Student: The target is Acyl-CoA, from an unclassified Bacteroidota bacterium. Its sequence is: MLNDRQILFGGNILKWMDEVAYITATRLLKQGVVTISVGNINFIKPFGLGDIIELIGNVTKIGSVKVEVSVMAYRESTETGLKEKAACAKFCFAAVDELNVPKRIDMNKIESQ
The binder is an antibody Fv with a heavy chain (HC) and a light chain (LC), each numbered straight along its own sequence. The starting sequence is: VH: EVQLVESGGGLVQPGGSLRLSCAASGFTFDNDEMHWVRQAPGKGLEWVASILPRFGKTSYADSVKGRFTISADTSKNTAYLQMNSLRAEDTAVYYCAREDFYGFSYWGQGTLVTVSS VL: DIQMTQSPSSLSASVGDRVTITCRASQSIGNELAWYQQKPGKAPKLLIYSASSLYSGVPSRFSGSRSGTDFTLTISSLQPEDFATYYCQQDYGGPLTFGQGTKVEIK

Predicted complex (target, then binder):
Amino acid sequence: MLNDRQILFGGNILKWMDEVAYITATRLLKQGVVTISVGNINFIKPFGLGDIIELIGNVTKIGSVKVEVSVMAYRESTETGLKEKAACAKFCFAAVDELNVPKRIDMNKIESQ
Amino acid sequence: EVQLVESGGGLVQPGGSLRLSCAASGFTFDNDEMHWVRQAPGKGLEWVASILPRFGKTSYADSVKGRFTISADTSKNTAYLQMNSLRAEDTAVYYCAREDFYGFSYWGQGTLVTVSS
Amino acid sequence: DIQMTQSPSSLSASVGDRVTITCRASQSIGNELAWYQQKPGKAPKLLIYSASSLYSGVPSRFSGSRSGTDFTLTISSLQPEDFATYYCQQDYGGPLTFGQGTKVEIK
């Protein structure tokens, strides 16, 4: 996964950010989602060998059939403990049922939280 | 720069057929739900049908189910409403609309369908 | 189907008046309600989404609120350009439905 400069490829980080976004969306919506787009991608700092990676997802928009999740990736040095923003992206999902057919979001499920 | 342009309206006799088109520009057609909404002269808005082009998922109002078919051609950024077995009560201005995260944020100008003998 | 009962069907008001329009859903729809303004011969315009969020470019004199299944559109100080017909619309599910409309006329 590391390139020849001991740096994690940006595609691998984006894959993990998508997984976090998926979990964030499904936990809020209480239903399945599928990724339909990814945008606003910034790779701010590289991730190196031995860095701790922290990924945080937040739902930023909820539409009738779509949800947007912002994911921030932090790197933390195991040597210094310094934690800093290293990447961010926005993930858009369509809400789906158990058969992966698009289904409008049920706000009654969300409000019971 | 989002634009929706309807076409295909006109005069048709009861029992006839008509196909409406909604040409879209300025956005990614696949990912947004497209709607047809109609308004009879002097009346309120009535939702007719929707499609989510990426998935081919369609929905219809009961008043048109079995008679109208919504479809999309993503290569042309165009949605269609095939209207069969037309009745006088289908007379209306037909709008297409794009539903984004907010609501029906973009509407076409409307196309008039008149069903009369 | 979710019925949206809008009231009043029409009202007359003067420039500067506070105007309140109500809409009731026949079942719980959460915040999945939008308000539209329509002028004669024109397509509707989105004003409020998610019950209370102001759409881009809409003047701040427009506001929306929710109490249970009751929704309110308020115009705090009516302007000449606000004389129009207003529709609520649920986007929660099933067939999407509009309220019957409220015509706001000059007094």
């Amino acid at each position: 996964m590391l390139n020849d400069r001991q740096i994690l490829f940006g595609g691998n980080i984006l894959k993990w950010m998508d997984e976090v976004a998926y979990i964030t969306a499904t936990r809020l919506l209480k239903q399945g989602v599928v990724t339909i787009s990814v945008g606003n991608i910034n790779f701010i700092k590289p991730f190196g060998l031995g860095d701790i990676i922290e990924l945080i997802g937040n739902v930023t928009k909820i539409g009738s059939v779509k949800v947007e999740v912002s994911v921030m990736a932090y790197r933390e040095s195991t040597e210094t403990g310094l934690k800093e923003k290293a990447a961010c992206a926005k993930f858009c999902f369509a809400a789906v049922d158990e058969l992966n057919v698009p289904k409008r979001i049920d706000m009654n499920k969300i409000e019971s939280q | 720069e989002v634009q929706l342009v309807e076409s295909g309206g006109g005069l048709v006799q009861p029992g006839g057929s008509l196909r409406l088109s909604c040409a879209a520009s300025g956005f990614t057609f696949d990912n947004d739900e497209m709607h047809w909404v109609r308004q009879a002269p002097g009346k309120g808005l009535e939702w007719v049908a929707s499609i989510l082009p990426r998935f081919g998922k369609t929905s219809y109002a009961d008043s048109v189910k079995g008679r109208f078919t919504i479809s999309a051609d993503t290569s042309k950024n165009t949605a269609y409403l095939q209207m069969n077995s037309l009745r006088a009560e289908d007379t209306a201005v037909y709008y297409c609309a794009r539903e984004d995260f907010y609501g029906f944020s973009y509407w076409g100008q409307g196309t008039l369908v008149t069903v009369s003998s | 189907d979710i019925q949206m009962t809008q009231s009043p069907s029409s009202l007359s008001a003067s420039v500067g008046d506070r105007v309140t329009i109500t809409c009731r859903a026949s079942q719980s729809i959460g915040n999945e309600l939008a308000w539209y303004q329509q002028k004669p011969g024109k397509a509707p315009k989105l004003l409020i989404y998610s019950a209370s969020s102001l759409y881009s470019g809409v003047p701040s004199r427009f506001s929306g609120s929710r109490s249970g299944t009751d929704f309110t559109l308020t115009i705090s100080s009516l302007q000449p350009e606000d004389f129009a017909t207003y529709y609520c619309q649920q986007d929660y599910g099933g067939p999407l439905t509009f309220g019957q409309g409220t015509k706001v006329e000059i007094k």
Every structure and every outcome we discuss is a computer prediction, and none has been measured in an assay. The first mutation is HC glutamate 99 to lysine, in CDR-H3. How does the mutant do?

Tutor: It comes out behind the parent sequence in the prediction, so the parent stays as it is. In the parent, HC Glu99 forms a salt bridge with the target's Arg104 and a hydrogen bond to the target's Ser64. The mutant's modelled complex is too uncertain for its contacts to be read. The likely reason is charge: lysine is positive, as Arg104 is, so an attraction probably turns into a repulsion.

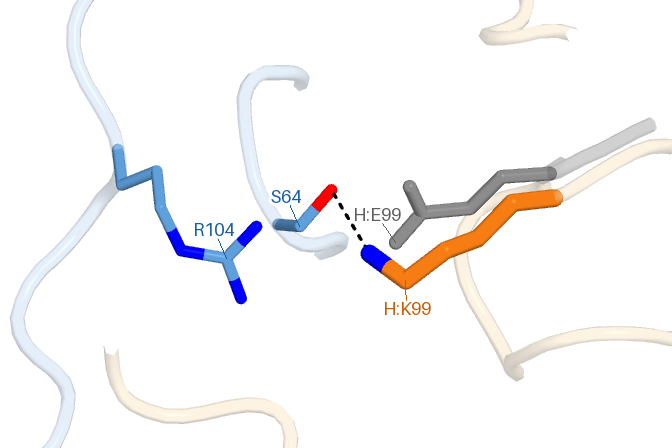
HC glutamate 99 to lysine near target residues Ser64 and Arg104, with the old side chain in gray, the new one in orange and the target's residues in blue. Throughout, dashed lines are the polar contacts of just the one model drawn; the description keeps to bonds found in a majority of the models.

Student: Next is LC tyrosine 92 to tryptophan, in CDR-L3. One large aromatic replaces another. Is that a safe exchange?

Tutor: Not according to the prediction, which places this mutant behind the parent sequence, and the tyrosine is kept. LC Tyr92 packs against the target's Asp106 and Asn108 and hydrogen-bonds to both. With tryptophan, no reliable placement emerges, so we can't see which of those contacts survive. Tryptophan is bulkier and lacks tyrosine's hydroxyl, which may be why it suits this polar spot less well.

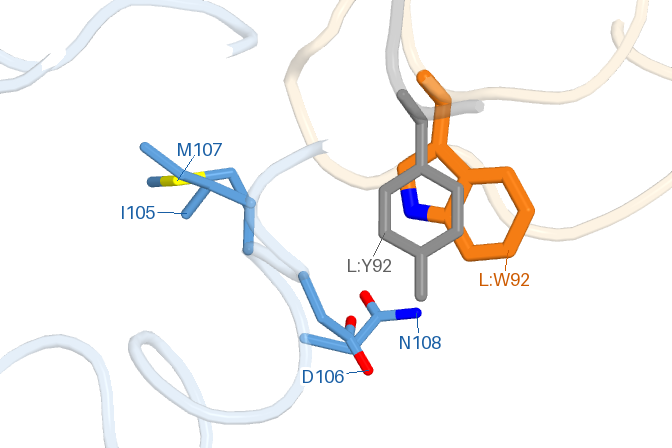
LC tyrosine 92 to tryptophan, with target residues Ile105, Asp106, Met107 and Asn108.

Student: Two residues along the same loop, LC glycine 94 changes to tyrosine. The glycine has no steady contact with the target. What does a side chain do there?

Tutor: This mutant is predicted to bind far better, and it becomes the new parent sequence. LC Tyr94 packs on the target's Arg104 and hydrogen-bonds to it, where the glycine offered nothing. An aromatic ring often sits well against a positively charged arginine, so the new contact probably accounts for much of the gain. The rest of the interface shifts too. LC Glu32 picks up a hydrogen bond to the target's Ser64, while HC Glu99 loses its own to that residue. HC Arg54 no longer packs on Ile36, nor HC Phe55 on Ala94.

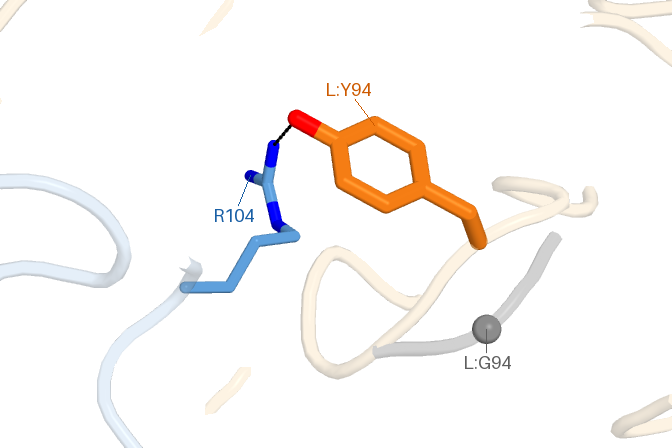
LC glycine 94 to tyrosine beside target residue Arg104.

Student: With that tyrosine now in the parent, the next mutation is LC tyrosine 94 to lysine. Lysine is also long and can also hydrogen-bond. Is that enough?

Tutor: It is not: the mutant falls far behind in the prediction, and LC Tyr94 stays. The parent's packing and hydrogen bond to the target's Arg104 can't be traced in the mutant, whose modelled complex isn't trustworthy. Lysine gives up the aromatic ring and sets a second positive charge near Arg104, and either change could plausibly hurt.

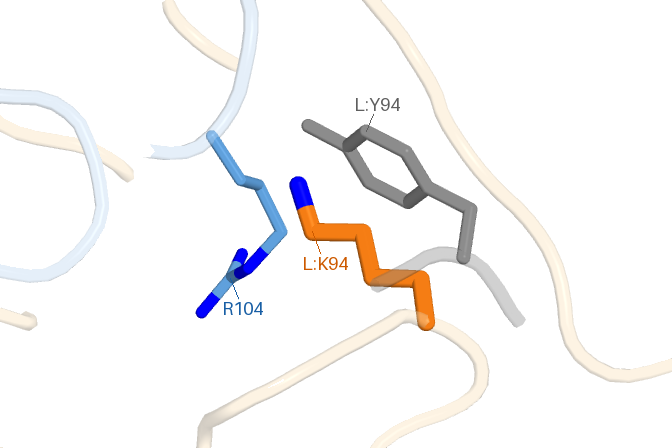
LC tyrosine 94 to lysine beside target residue Arg104.

Student: Now LC aspartate 91 to leucine, also in CDR-L3. The aspartate's side chain touches the target's Ser64, and its backbone hydrogen-bonds to Arg104. Doesn't leucine throw something away?

Tutor: It does, and yet the mutant comes out ahead, so LC Leu91 joins the parent sequence. The backbone hydrogen bond to the target's Arg104 remains, since it doesn't depend on the side chain. The hydrogen bond and packing on Ser64 disappear, and HC Tyr102 loses its hydrogen bond to the target's Lys61. On contacts alone this looks like a loss, so they don't explain the predicted gain.

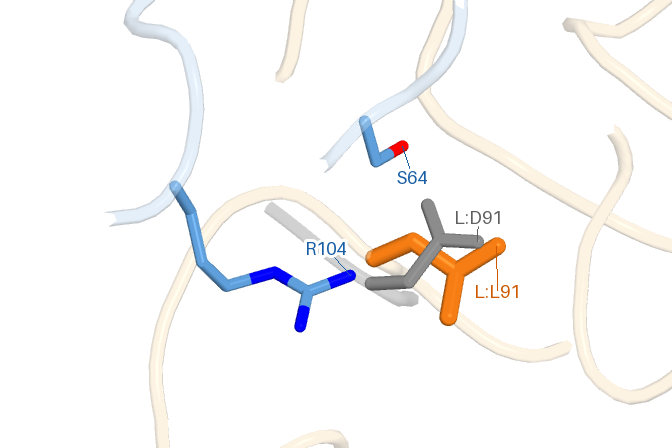
LC aspartate 91 to leucine, with target residues Ser64 and Arg104.

Student: Two mutations come together this time: HC glutamate 99 to aspartate, and LC leucine 96 to tyrosine. The first keeps the negative charge and the second adds an aromatic. How does the pair fare?

Tutor: The double mutant lands far behind, and neither mutation is kept. In the parent sequence, HC Glu99 holds its salt bridge with the target's Arg104 and packs on Val65, while LC Leu96 packs on Arg104. No dependable contacts can be read for either replacement. Aspartate is shorter than glutamate and may not reach as well, while tyrosine is bulkier than leucine and may crowd the site. Because they were tried together, the prediction can't say which one does the damage.

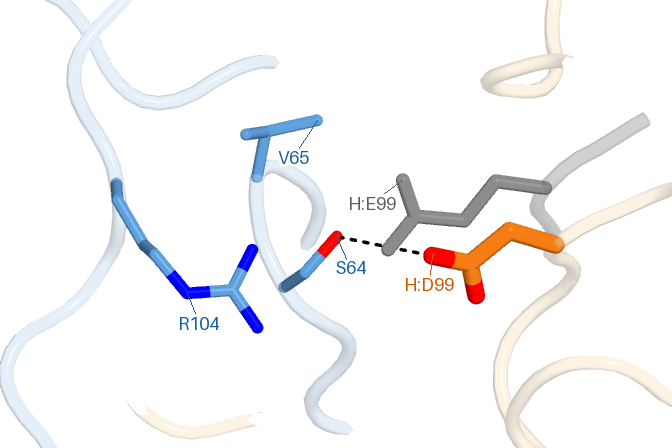
HC glutamate 99 to aspartate, with target residues Ser64, Val65 and Arg104.

Student: Another pair, both in CDR-L3: LC leucine 91 back to aspartate, and LC tyrosine 94 to asparagine. What happens?

Tutor: This mutant is also predicted to bind far worse, so LC Leu91 and LC Tyr94 both stay. Its modelled complex is again too uncertain to show contacts. An earlier comparison helps here, though. Aspartate 91 alongside Tyr94 was the previous parent, and it trailed the present one by a smaller margin. Asparagine 94 therefore probably adds to the drop, perhaps because it is small and has no ring to pack on the target's Arg104.

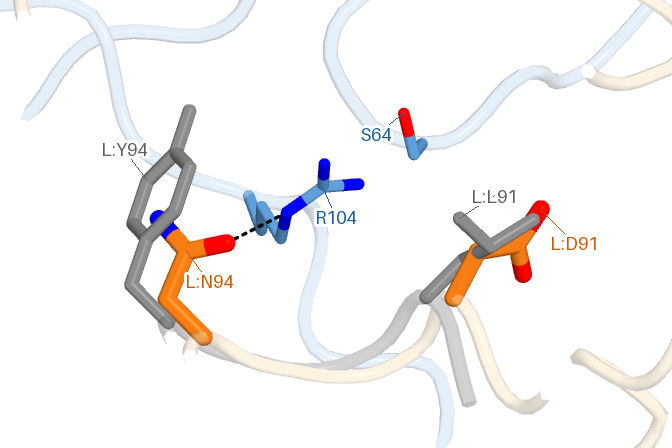
LC leucine 91 to aspartate and LC tyrosine 94 to asparagine, with target residues Ser64 and Arg104.

Student: The next pair spans both chains: HC leucine 52 to phenylalanine, in CDR-H2, and LC glycine 93 to serine, in CDR-L3. Does either one matter?

Tutor: Together they come out ahead, and both enter the parent sequence. HC Leu52 packs on the target's Pro102; HC Phe52 keeps that contact and adds Ala94. LC residue 93 is only marginally in touch with Arg104, as glycine or as serine. Nearby, HC Phe55 packs on Ala94 again, and HC Asn31 gains a hydrogen bond to the backbone of Ile36 and another from its own backbone to Lys66. Against that, HC Glu99 stops packing on Val65, and LC Glu32 loses a hydrogen bond to the backbone of Met107. The larger phenylalanine is the likelier contributor, but no mutant separates the two.

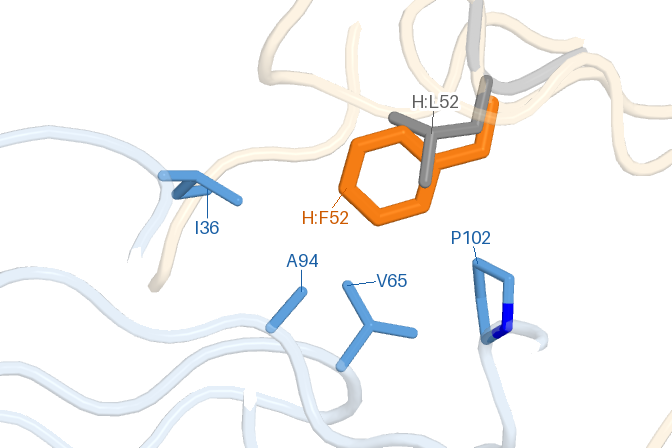
HC leucine 52 to phenylalanine, with target residues Ile36, Val65, Ala94 and Pro102.

Student: Two HC phenylalanines shrink next: phenylalanine 55 to isoleucine, in CDR-H2, and phenylalanine 101 to leucine, in CDR-H3. Both stay hydrophobic. Is that good enough?

Tutor: The prediction puts this double mutant far behind, so both phenylalanines remain. HC Phe55 packs on the target's Val34, Ile36, Ala94 and Pro102, whereas isoleucine reaches only Pro102. HC Leu101 keeps Lys61, Lys66, Val67 and Glu68, losing just Cys92. Small gains by HC Tyr102 on Lys61 and by the backbone of LC Leu91 to Ser64 don't make up the difference. Lost aromatic bulk is a reasonable explanation, and position 55 loses more contacts, but the two effects can't be told apart here.

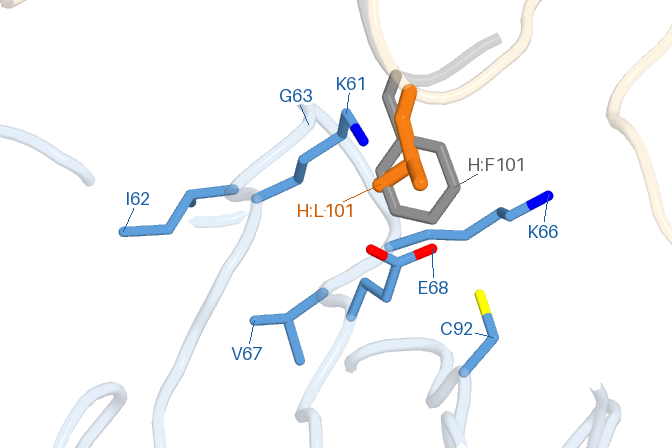
HC phenylalanine 101 to leucine, with target residues Lys61, Ile62, Gly63, Lys66, Val67, Glu68 and Cys92.

Student: HC position 55 comes up again, now phenylalanine 55 to valine, paired with LC serine 28 to asparagine in CDR-L1. And this one?

Tutor: It comes out behind, and neither mutation is carried forward. Valine, like isoleucine, packs only on the target's Pro102. LC Ser28 hydrogen-bonds to Asn108 through both its side chain and its backbone, and asparagine retains no more than a faint contact there. HC Asn31 also lets go of Ile36. HC Phe52 trades Ala94 for Ile36, while HC Glu33 and HC Glu99 newly pack on Val65. Valine's smaller size probably hurts, though the share owed to each mutation stays open.

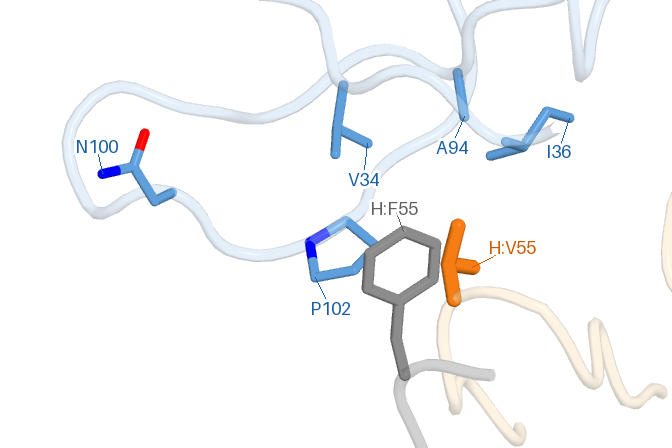
HC phenylalanine 55 to valine, with target residues Val34, Ile36, Ala94, Asn100 and Pro102.

Student: Then HC phenylalanine 101 to serine, on its own. What does CDR-H3 lose?

Tutor: The mutant is predicted to bind worse, so the phenylalanine stays. HC Phe101 packs on the target's Lys61, Lys66, Val67, Glu68 and Cys92, and serine keeps only Lys61. HC Tyr102 also comes to pack on Lys61, which evidently isn't enough. Serine is small and polar, so it probably can't replace the greasy surface that the ring supplied.

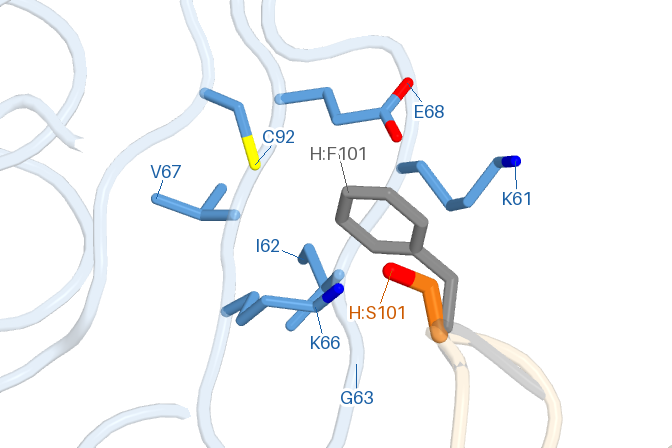
HC phenylalanine 101 to serine, with target residues Lys61, Ile62, Gly63, Lys66, Val67, Glu68 and Cys92.

Student: HC glutamate 33 to lysine, in CDR-H1, is next. What was the glutamate doing?

Tutor: This mutant comes out far behind, and HC Glu33 is retained. The glutamate makes a salt bridge with the target's Arg104. The mutant gives no firm picture of where lysine would go, but a positive charge facing Arg104 would be expected to repel it, much as suggested for lysine at HC position 99.

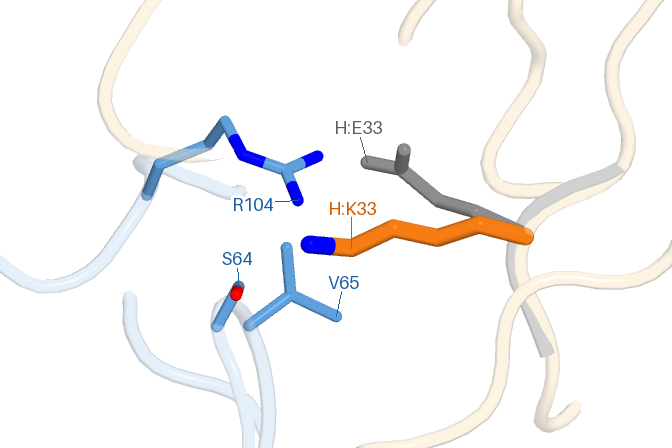
HC glutamate 33 to lysine, laid onto the earlier design's pose, with target residues Ser64, Val65 and Arg104.

Student: On the light chain, asparagine 31 changes to proline, in CDR-L1. The asparagine is only loosely in touch with the target's Glu111. Does proline change anything?

Tutor: The prediction calls it level with the parent sequence, which therefore stays unchanged. LC Pro31 does pack on the target's Met107 and Glu111. LC Glu32 gains a hydrogen bond to the backbone of Met107, and the backbone of LC Leu91 gains one to Ser64. In exchange, LC Tyr92 loses its packing and hydrogen bond on Asn108. The gains and losses may simply cancel.

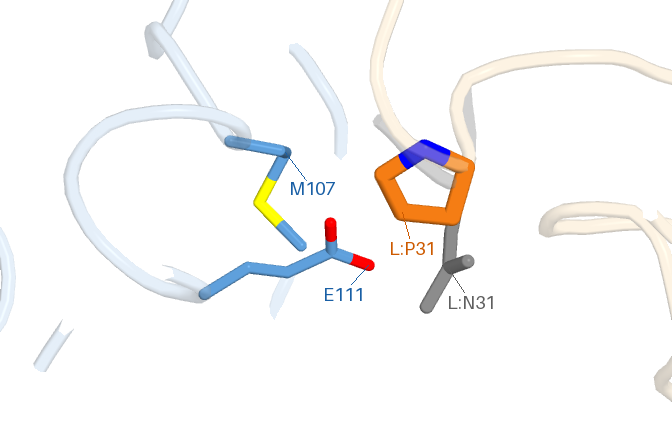
LC asparagine 31 to proline, with target residues Met107 and Glu111.

Student: HC asparagine 31 to tryptophan, in CDR-H1, puts a big aromatic near the target's Ile36. Does the extra surface help?

Tutor: It doesn't, and the mutant finishes behind the parent. HC Trp31 packs on the target's Val34, Ile36, Ala94 and Pro102, more than asparagine manages. But asparagine's hydrogen bond to the backbone of Ile36 goes, as does the one from its own backbone to Lys66. HC Arg54 loses its hold on Ile36, and HC Phe52 swaps Ala94 for Val65. HC Phe55 adds Val101, and HC Lys57 a hydrogen bond to the backbone of Pro102. Tryptophan's bulk probably displaces its neighbours at a net cost.

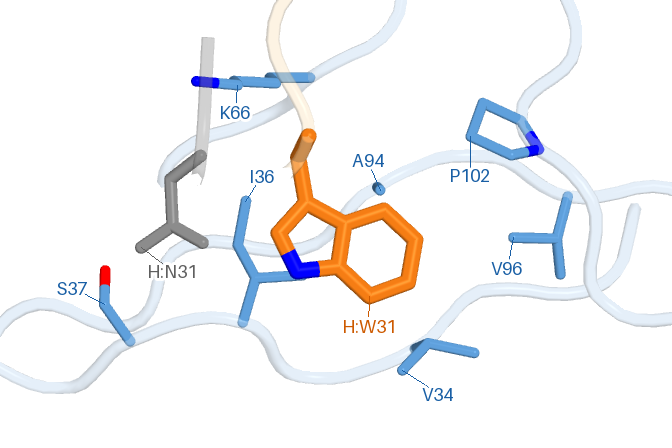
HC asparagine 31 to tryptophan, with target residues Val34, Ile36, Ser37, Lys66, Ala94, Val96 and Pro102.

Student: What about the residue beside it, HC aspartate 30 to lysine?

Tutor: No real difference is predicted, so the aspartate stays. Neither side chain makes a steady contact with the target. The backbone hydrogen bond from HC Asn31 to the target's Lys66 drops out, with little apparent effect. Far from a partner, even a reversed charge may count for little.

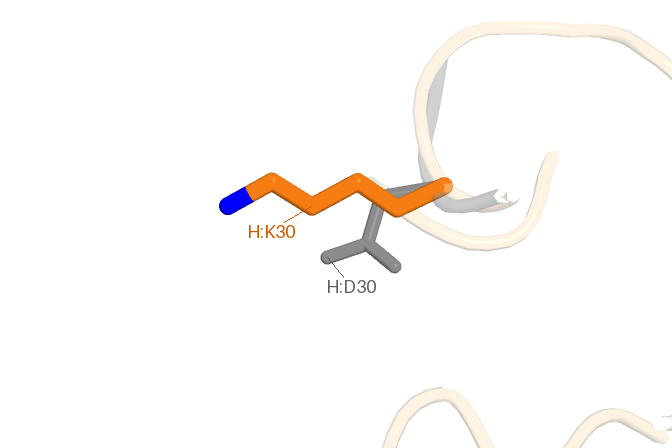
HC aspartate 30 to lysine, with no target residue close enough to be drawn.

Student: So which sequence is the overall best, and how does it compare with the start?

Tutor: It is the parent sequence as it now stands, with HC Phe52, LC Leu91, LC Ser93 and LC Tyr94. It is predicted to bind far better than the starting sequence, and its modelled interface is confident. The full sequence is: VH: EVQLVESGGGLVQPGGSLRLSCAASGFTFDNDEMHWVRQAPGKGLEWVASIFPRFGKTSYADSVKGRFTISADTSKNTAYLQMNSLRAEDTAVYYCAREDFYGFSYWGQGTLVTVSS VL: DIQMTQSPSSLSASVGDRVTITCRASQSIGNELAWYQQKPGKAPKLLIYSASSLYSGVPSRFSGSRSGTDFTLTISSLQPEDFATYYCQQLYSYPLTFGQGTKVEIK

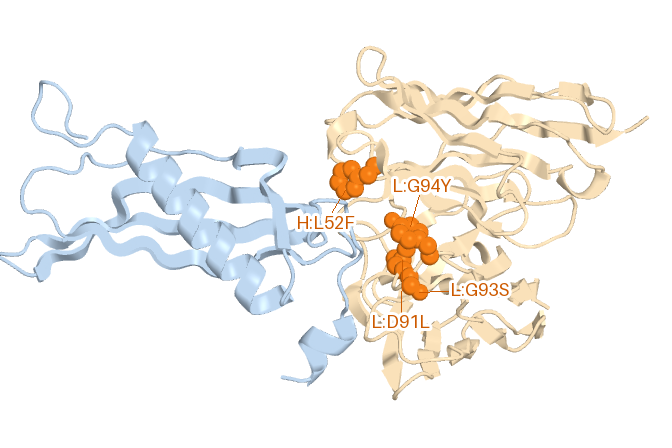
The whole final complex, with the target in pale blue, the binder in pale orange and the side chains that differ from the start as orange spheres.

Student: What, then, does this target want from a binder?

Tutor: Around the target's Arg104, the predictions favor negative charge from the heavy chain and an aromatic from the light chain. Keep glutamate at HC 33 and 99, and avoid lysine at both; aspartate at 99 is unproven, having failed only as part of a pair. Keep tyrosine at LC 94, since glycine and lysine both trail far behind it and asparagine probably does poorly too. Leucine is favored over aspartate at LC 91, for reasons the contacts don't show.

The target's hydrophobic patch, Val34, Ile36, Ala94 and Pro102, favors phenylalanine at HC 55, and probably at HC 52. Isoleucine and valine at 55 both lose contacts, though each was tried alongside another mutation. HC 101 wants phenylalanine against Lys61 to Glu68 and Cys92; serine is too small and polar, and leucine remains uncertain. Bulk isn't welcome everywhere, however: HC 31 prefers asparagine to tryptophan, and LC 92 prefers tyrosine, beside Asp106 and Asn108. LC 31 and HC 30 tolerate the changes tried, so they look like places of lesser consequence.